# Designing a minibinder against a bacterial DUF1801 domain-containing protein

Target sequence: MSDIKEKFSSVDDYIRSFPEDVQEILEQLRQIIKATVPEAEEVISYNMPTYKLNGQLVYFAGWKKHIALYAAGSAAKLYADELVPYLQDKGTLQFPLNQPMPFDLIRRIVLYRAQENLDTQSSKTV

Starting binder: QSYSTEEIFDRFVEEFPEFKGFKERAKDIHKKYEDLDDEELYVALRAAFDEIMDRQDDGEELDEDEQLEILEEVFENQ

A model of the two together, with the target as the first chain:
Amino acid sequence: MSDIKEKFSSVDDYIRSFPEDVQEILEQLRQIIKATVPEAEEVISYNMPTYKLNGQLVYFAGWKKHIALYAAGSAAKLYADELVPYLQDKGTLQFPLNQPMPFDLIRRIVLYRAQENLDTQSSKTV
Amino acid sequence: QSYSTEEIFDRFVEEFPEFKGFKERAKDIHKKYEDLDDEELYVALRAAFDEIMDRQDDGEELDEDEQLEILEEVFENQ
């Protein structure tokens, strides 16, 4: 593992900085988010992949032993039983790299967050 | 859900007591980046904490100044 984190300007560069097997996992996660919410803006914020749809949608990062998904806290109530193995605090999920990634659960979390952001947008008035 | 800055730091220190010692210094960093909303602030703090813990699990010993440097680097990449 690198002791010093380089600064990334794109999600492609971020993913490329990892070992090849982790790159495959991160790219799968990226593609699930993009397929679920094709209108989301993909950027780097806080030196990690960030997705926006009427505000912040989700962030993800690779760590030595896990993948983290941030800003997923509102989904925790809805999927509580399935999230127990991954939930760290109210908004952070960690998925161990030495176990299969629950991509379908992640897809549902991302979809829930996207619908929540769009519902909030439609309830806002001038 | 929107939370005040003080509320976010208090919640964070409550769950991660090792951040207790640099709460006031971290507030100076937050003041420098005042355009963050409370969710963004929480995510940035969590990402910095995750990096600190990841390094310490690998056996690094990070003093407070080194931890604050990591926090600053995360905020610089907003």
């Amino acid at each position: 593992m690198s002791d010093i984190k380089e600064k990334f300007s794109s999600v492609d560069d971020y993913i490329r900085s990892f070992p090849e097997d982790v790159q495959e996992i991160l790219e799968q996660l990226r593609q699930i988010i993009k397929a679920t919410v094709p209108e989301a803006e993909e950027v780097i914020s806080y030196n990690m992949p960030t997705y926006k749809l009427n505000g912040q949608l989700v962030y993800f990062a690779g760590w030595k032993k896990h993948i983290a998904l941030y800003a997923a806290g509102s989904a925790a109530k809805l999927y509580a039983d399935e999230l127990v193995p991954y939930l760290q605090d109210k908004g952070t999920l960690q998925f161990p790299l030495n176990q299969p990634m629950p991509f379908d659960l992640i897809r549902r979390i991302v979809l829930y967050r996207a619908q929540e952001n769009l519902d909030t947008q439609s309830s806002k008035t001038v | 859900q929107s939370y005040s800055t003080e509320e976010i730091f208090d919640r964070f220190v409550e769950e991660f007591p090792e951040f207790k010692g640099f709460k006031e210094r971290a507030k100076d960093i937050h003041k420098k980046y005042e355009d963050l909303d409370d969710e963004e602030l929480y995510v940035a703090l969590r990402a910095a904490f995750d990096e600190i813990m990841d390094r310490q699990d690998d056996g690094e010993e990070l003093d407070e100044d080194e931890q604050l440097e990591i926090l600053e680097e995360v905020f610089e990449n907003q």

All structures and outcomes here are computed predictions of the binding interface, not measurements.

## Helix 3 and the surrounding loops

Trial 1 puts tyrosine in place of Arg11, tyrosine in place of Leu36 and arginine in place of Asp54, which leaves the binder far weaker in prediction. In the starting design, Arg11 on helix 1 sits near the target's Lys90, loop residue Leu36 grazes target Tyr46, and Asp54 on helix 3 lies against target Trp63 and Lys64. The variant cannot be placed reliably on the target. Arginine might repel Lys64, but no single mutation can be blamed, and the starting design stays.

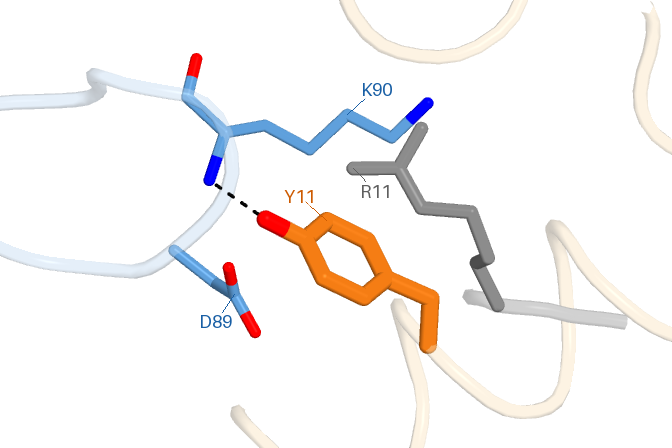
Tyrosine (orange) in place of Arg11 (gray), with target Asp89 and Lys90 in blue. The close-ups each come from a single predicted structure, whose polar contacts are dashed; some don't hold up in repeat predictions, and the text doesn't count them.

In trial 2, introducing tryptophan in place of Tyr42 raises the predicted affinity. The tyrosine, on helix 3, rests against target Asp89 and hydrogen-bonds to it, whereas tryptophan only brushes it, so the local contacts don't explain the gain. Elsewhere, binder Glu15 and Glu60 no longer sit close to target Asp89 and Asp3, and binder Glu73 reaches target Ile4. A small shift may be easing repulsion between acids. This becomes the best design so far.

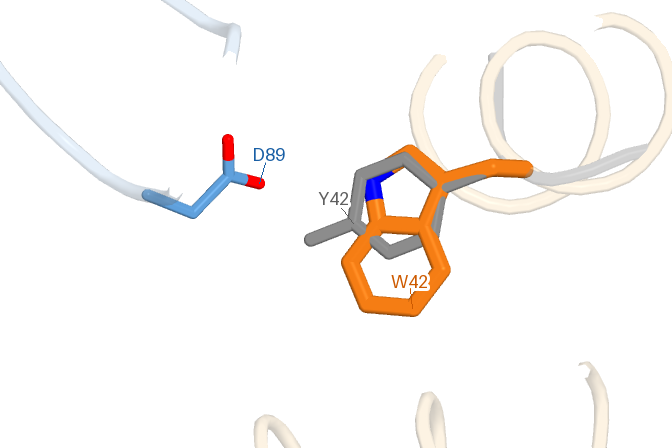
Tryptophan in place of Tyr42, beside target Asp89.

Trial 3 combines glutamate in place of Arg11, isoleucine in place of Asp35 and glutamate in place of Asp54, which is predicted to make the binder more potent. Position 11 trades a like-charge encounter with target Lys90 for a salt bridge. Ile35 brings a hydrophobic side chain against target Tyr46, where aspartate had no lasting contact. Glu54 preserves the packing against target Trp63 and Lys64 and the hydrogen bond to that lysine's backbone. The new contacts make chemical sense, though the credit can't be divided. All three mutations carry forward.

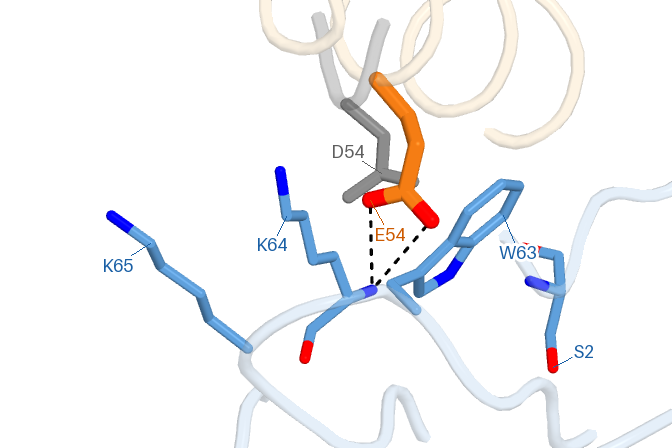
Glutamate in place of Asp54, with target Trp63, Lys64 and Lys65.

Trial 4 tests histidine in place of Phe16 and histidine in place of Ala47, and the computed verdict is that they stabilize binding. In the loop, Phe16 only skims target Asp89, while His16 hydrogen-bonds to it. On helix 3, Ala47 touches just target Met48. His47 also reaches target Asn47, Trp63 and Tyr70 and hydrogen-bonds to the backbone of target Tyr46, suggesting that a polar ring fills space alanine leaves empty. Either histidine could be responsible, and both join the best design so far.

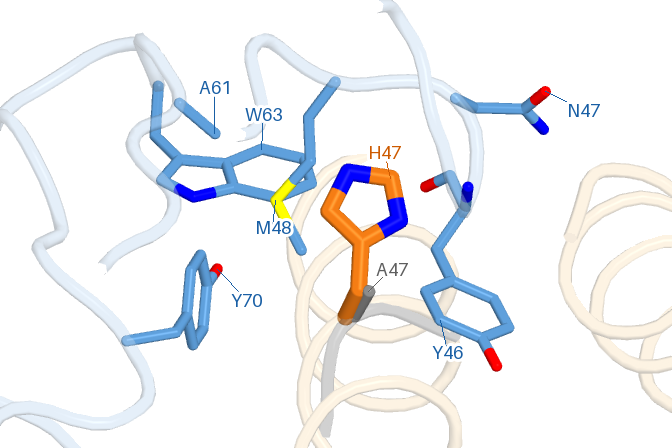
Histidine in place of Ala47, among target Tyr46, Asn47, Met48, Trp63 and Tyr70.

## Around the target's Tyr46 and Gln56

The trial 5 mutation, arginine in place of Val74, seems to hurt predicted binding badly. Both side chains reach from helix 4 to target Tyr46, but with arginine, binder Ile35 leaves that tyrosine and binder Asn77 loses its hydrogen bonding to the tyrosine's backbone. A long, charged side chain probably disturbs a corner that compact valine fits. Valine stays.

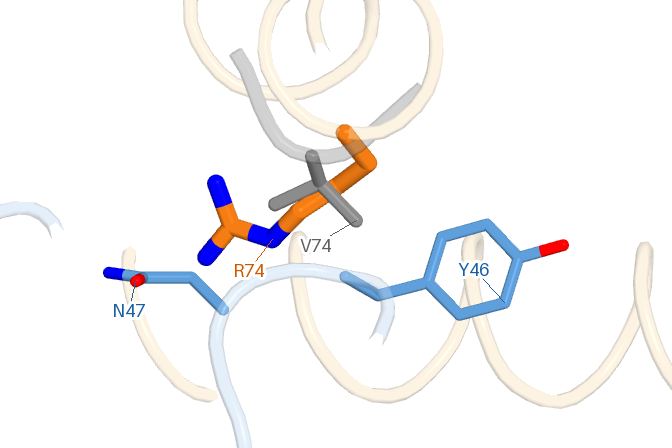
Arginine in place of Val74, with target Tyr46 and Asn47.

In trial 6, the sequence containing valine in place of Ile8, arginine in place of Lys20 and asparagine in place of Glu40 is modelled to bind more loosely. Positions 8 and 20 have no lasting target contact in either form. Glu40, on helix 3, packs and hydrogen-bonds with target Tyr46 and Gln56. The shorter asparagine bonds to target Gln56 and Tyr59 but gives up the packing and the link to Tyr46. Lost reach is a plausible cause, and the mutations are dropped.

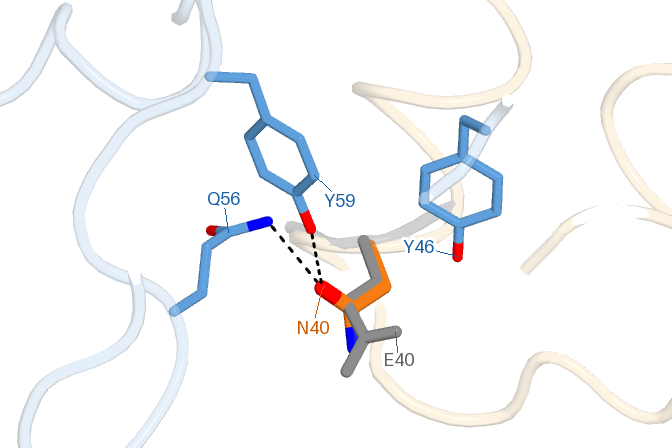
Asparagine in place of Glu40, with target Tyr46, Gln56 and Tyr59.

## The middle of helix 3 and the interface rim

Trial 7 puts serine in place of Gln1, histidine in place of Phe22 and glycine in place of Arg46, leaving a much weaker predicted binder. The first two are loop positions without lasting target contacts. Binder Arg46, however, lies against target Tyr70, Asp89 and Thr92 and forms a salt bridge with the aspartate. Its removal is the natural suspect, but the variant has no trustworthy bound model to inspect and is discarded.

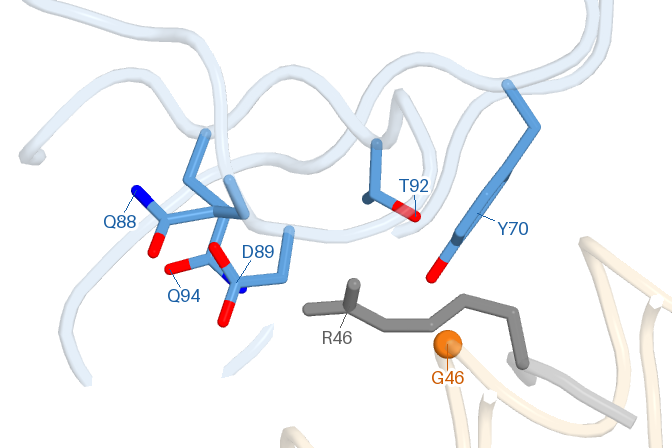
Glycine in place of Arg46, with target Tyr70, Asp89 and Thr92.

In trial 8, introducing serine in place of Asp37 sharply lowers the computed affinity. This loop aspartate only grazes target Gln56, and serine makes no lasting contact, a small difference for so large an effect. The loop may rearrange, since binder Leu36 takes over from Ile35 against target Tyr46, while binder His47 and Asn77 lose hydrogen bonds to that tyrosine's backbone. Asp37 is retained.

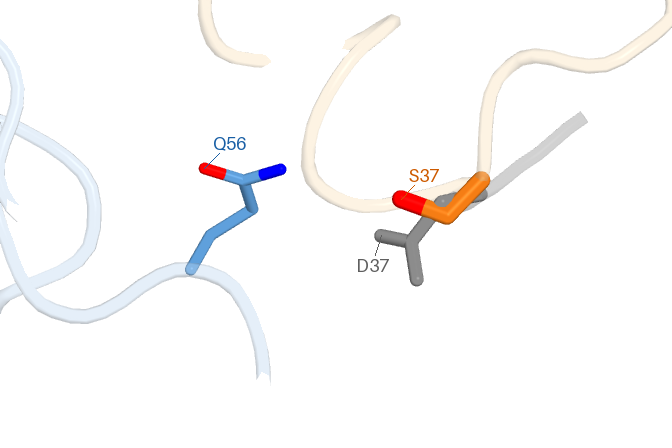
Serine in place of Asp37, near target Gln56.

Trial 9, with aspartate in place of Glu6 and lysine in place of Glu76, is expected to leave the binder about as potent as the best design so far. Position 6 on helix 1 stays clear of the target, and position 76 on helix 4 gives up only a glancing contact with target Lys7. Hydrogen bonds from binder His47 and Asn77 to the target backbone also disappear, so losing these need not be costly. Neither mutation is adopted.

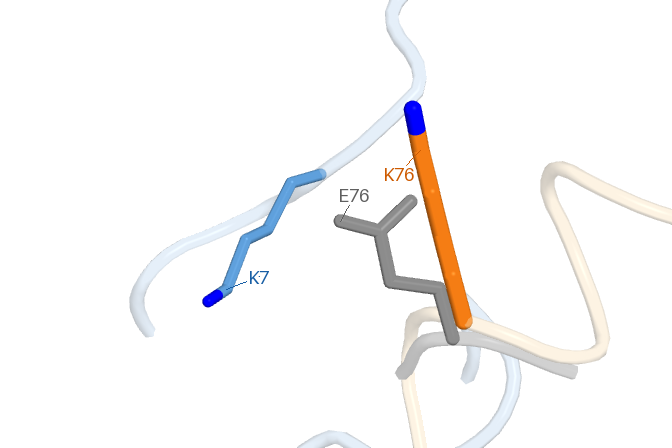
Lysine in place of Glu76, with target Lys7.

Trial 10 pairs glycine in place of Arg46 with lysine in place of Glu76, and the pair is predicted to destabilize binding. Glycine hardly reaches target Tyr70 and cannot replace the salt bridge to target Asp89, while Lys76 again makes no lasting contact. New hydrogen bonds from binder Asp50 to target Gln94 and from binder Asn77 to target Lys7 apparently don't compensate. The pair is set aside.

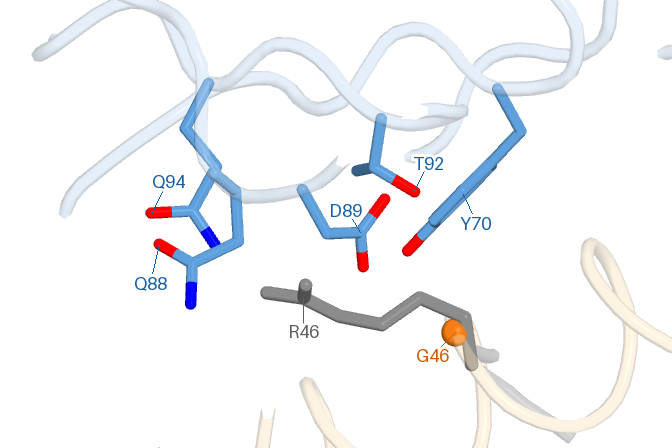
Glycine in place of Arg46, with target Tyr70, Asp89 and Gln94.

In trial 11, glycine in place of Arg46 comes alone and seems to do severe harm to predicted binding. The salt bridge to target Asp89 vanishes, and only faint contact with target Tyr70 and Thr92 remains. This isolates the arginine's importance: it probably supplies both charge pairing and a long packing surface, and glycine may also loosen the helix. The contacts don't explain why the loss is milder alongside Lys76. Arg46 stays.

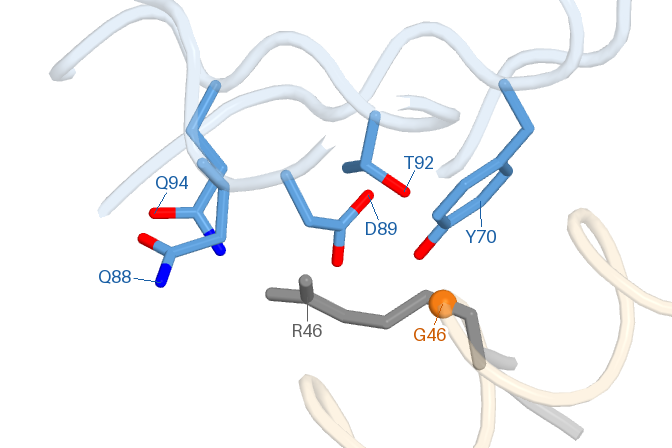
Glycine in place of Arg46, with target Tyr70, Gln88, Asp89 and Thr92.

## The target's Trp63 patch and the binder's outer positions

In trial 12, the sequence containing alanine in place of Val43, asparagine in place of Asp50 and lysine in place of Glu54 is predicted to bind far more loosely. All three sit on helix 3. Val43 nestles against target Tyr59, Tyr70 and Ala71, Asp50 touches target Trp63 and hydrogen-bonds to Tyr70, and Glu54 lies along target Trp63 and Lys64. No dependable bound arrangement emerges, so lost packing and repulsion from Lys64 are only possible explanations. Nothing carries forward.

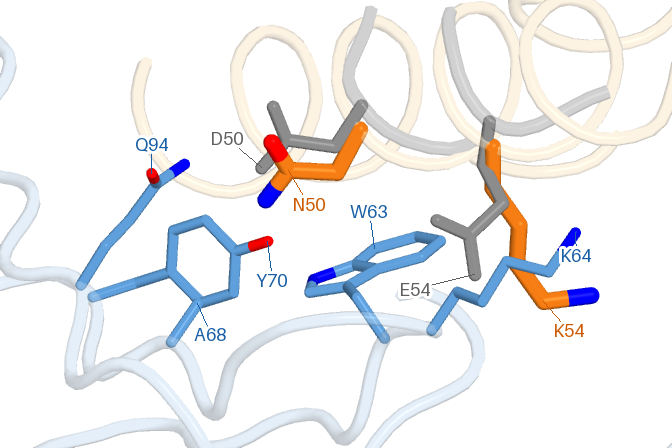
Asparagine in place of Asp50 and lysine in place of Glu54, overlaid on the earlier design's pose, with target Trp63, Lys64 and Tyr70.

Trial 13 puts histidine in place of Phe22 and alanine in place of Asp38, leaving a roughly equal binder in prediction. Neither loop position 22 nor position 38 at the start of helix 3 holds onto the target, before or after, which probably explains the tolerance. The best design so far is unchanged.

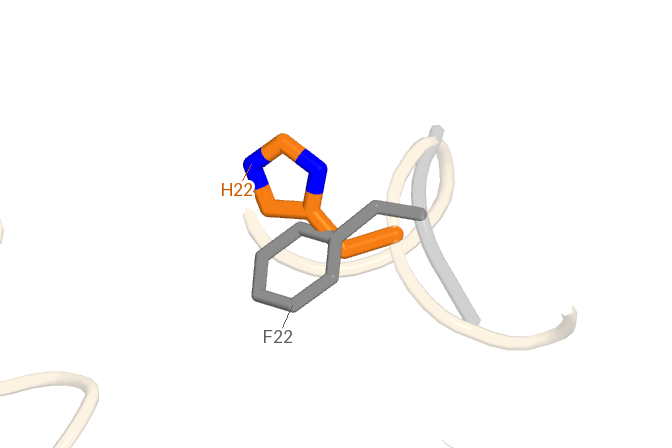
Histidine in place of Phe22, with no target residue near enough to show.

In trial 14, introducing proline in place of Glu34 and lysine in place of Glu76 keeps the modelled affinity about level. Loop position 34 has no lasting target contact either way, and position 76 again loses its light touch on target Lys7. Binder Asn77 trades hydrogen bonds to the target backbone for bonding to the side chain of target Asn47. Both mutations look tolerable, but neither is kept.

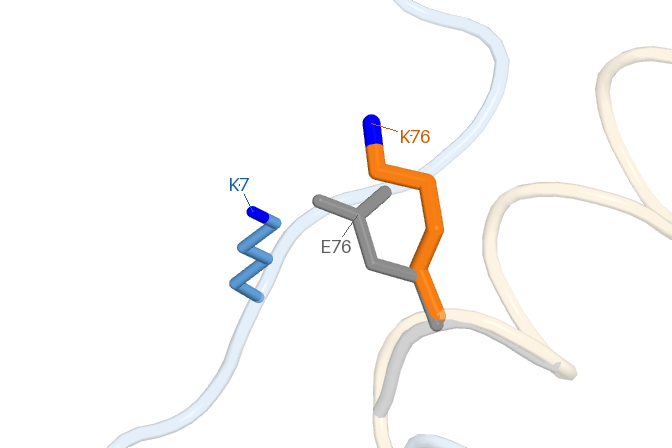
Lysine in place of Glu76, shown with target Lys7.

Trial 15, with leucine in place of Asp50 and tyrosine in place of Glu54, is expected to render the binder far less potent than the best design so far. Leucine cannot reproduce the aspartate's hydrogen bond to target Tyr70, and tyrosine removes a negative charge beside target Lys64. The variant finds no reliable placement and is dropped. Despite its aromatic Trp63, this target patch may prefer acidic partners, although neither position is tested alone.

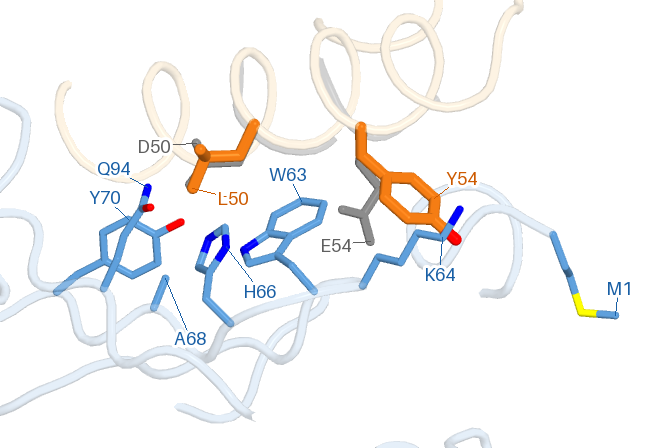
Tyrosine in place of Glu54 and leucine in place of Asp50, with target Trp63, Lys64 and Tyr70.

## The flanks at the target's Asp89 and Tyr46

Trial 16 tests asparagine in place of His16 and leucine in place of Ile35, and the computed verdict is strongly destabilizing for binding. Asn16 merely brushes target Asp89, where histidine makes a hydrogen bond. Leu35 doesn't maintain isoleucine's contact with target Tyr46, and binder Glu40 loses hold of that tyrosine too. Side-chain shape may matter in these loops even when polarity is similar. His16 and Ile35 remain.

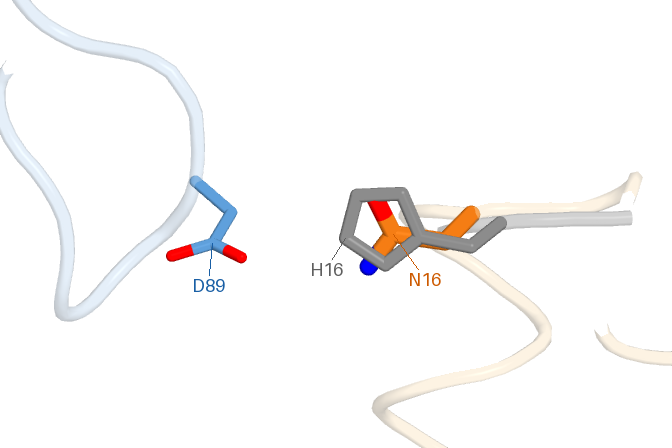
Asparagine in place of His16, near target Asp89.

In trial 17, tyrosine in place of Glu40, tryptophan in place of Glu54 and tyrosine in place of Glu73 seem to hurt predicted binding greatly. Tyr40 still touches target Gln56 but lacks glutamate's hydrogen bonds and its contact with target Tyr46. Trp54 still lies against target Trp63 and Lys64, without the backbone hydrogen bond. On helix 4, position 73 shifts from target Lys5 to Ile4. Aromatic bulk appears a poor substitute for these acids as a group, so the glutamates stay.

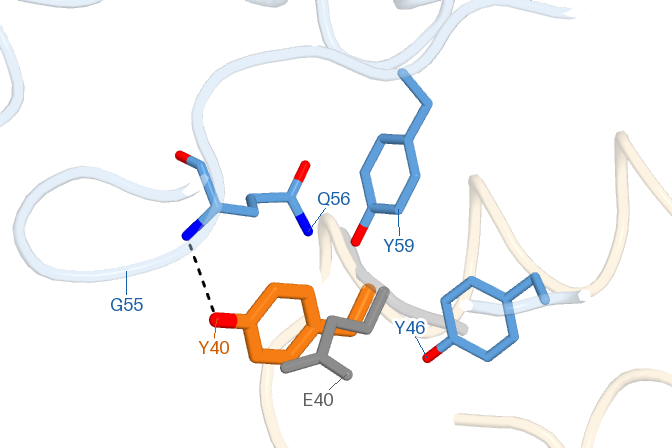
Tyrosine in place of Glu40, with target Tyr46, Gln56 and Tyr59.

In trial 18, the sequence containing lysine in place of Trp42, asparagine in place of Arg46 and methionine in place of Val74 is modelled to bind much more loosely. In the best design so far, Trp42 hydrogen-bonds to target Asp89 and rests against it and Lys90. Lysine makes no lasting contact, despite its complementary charge to the aspartate. Asn46 keeps only target Tyr70, and binder His16 loses its bond to Asp89, so that target loop seems largely released. Met74 still meets target Tyr46, but binder Ile35 no longer does. The variant is discarded.

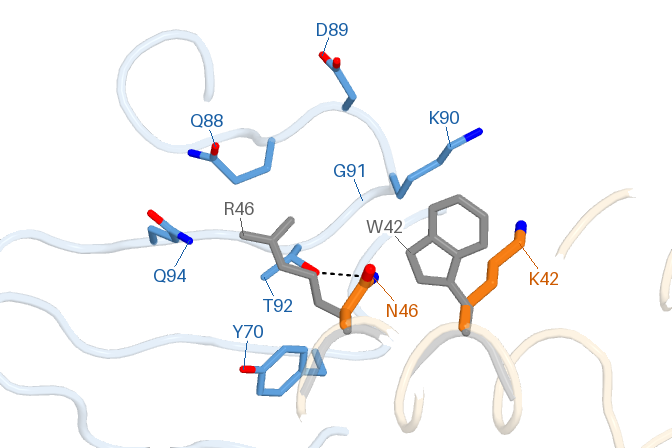
Asparagine in place of Arg46 and lysine in place of Trp42, with target Tyr70, Asp89, Lys90 and Thr92.

Trial 19 puts aspartate in place of Glu11, proline in place of Glu40 and arginine in place of Ile70, leaving a far weaker predicted binder. Asp11 preserves the salt bridge to target Lys90. Pro40 touches target Tyr46, Gln56 and Tyr59 but cannot make glutamate's hydrogen bonds. On helix 4, where Ile70 has no lasting target contact, arginine brings a positive charge near target Lys5. Binder Ile35 also leaves Tyr46. Lost bonding and repulsion may both contribute, and none of the mutations is kept.

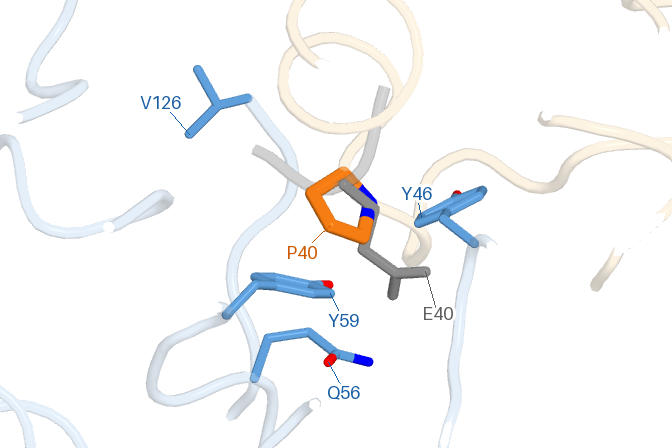
Proline in place of Glu40, with target Tyr46, Gln56 and Tyr59.

## What this target wants from a binder

The best design overall comes from trial 4. It carries Glu11, His16, Ile35, Trp42, His47 and Glu54, has a confidently modelled interface and is predicted to bind far better than the start.

Final binder: QSYSTEEIFDEFVEEHPEFKGFKERAKDIHKKYEILDDEELWVALRHAFDEIMERQDDGEELDEDEQLEILEEVFENQ

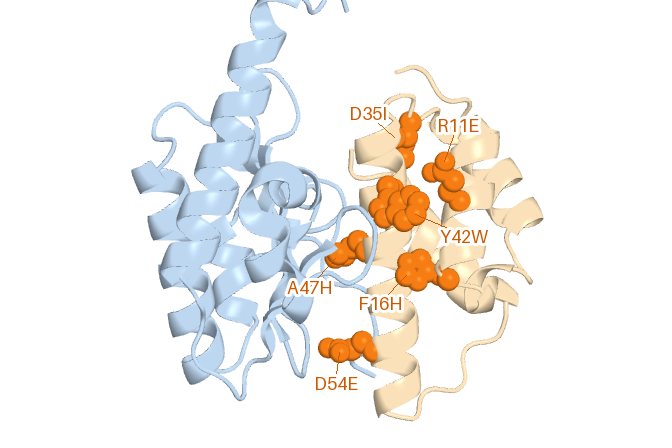
The whole final complex, with the target pale blue, the binder pale orange and side chains that differ from the start as orange spheres.

The predictions favor an interface carried by binder helix 3. Arg46 has the clearest support, offering a long, positive side chain to target Asp89, with hydrogen-bonding rings at binder positions 42 and 16 alongside it and an acid at 11 facing target Lys90. In the middle, the favored design sets hydrophobic Val43 and the polar ring of His47 against the target's aromatic residues. It keeps acids at 50 and 54 near target Trp63, Tyr70 and Lys64, and salt bridges from Glu39 and Asp58 to target Arg113 and Lys64.

Around target Tyr46, the predictions favor branched hydrophobic residues at binder positions 35 and 74, glutamate at 40 for hydrogen bonding, and aspartate at 37, which may hold the loop in shape.

Single mutations argue against glycine at binder position 46, arginine at 74 and serine at 37. Combined mutations suggest, less firmly, avoiding positive or aromatic residues at 54 and replacements for the acids at 40 and 50. The mutations tried at peripheral positions 6, 22, 34, 38 and 76 appear tolerated but offer no predicted gain.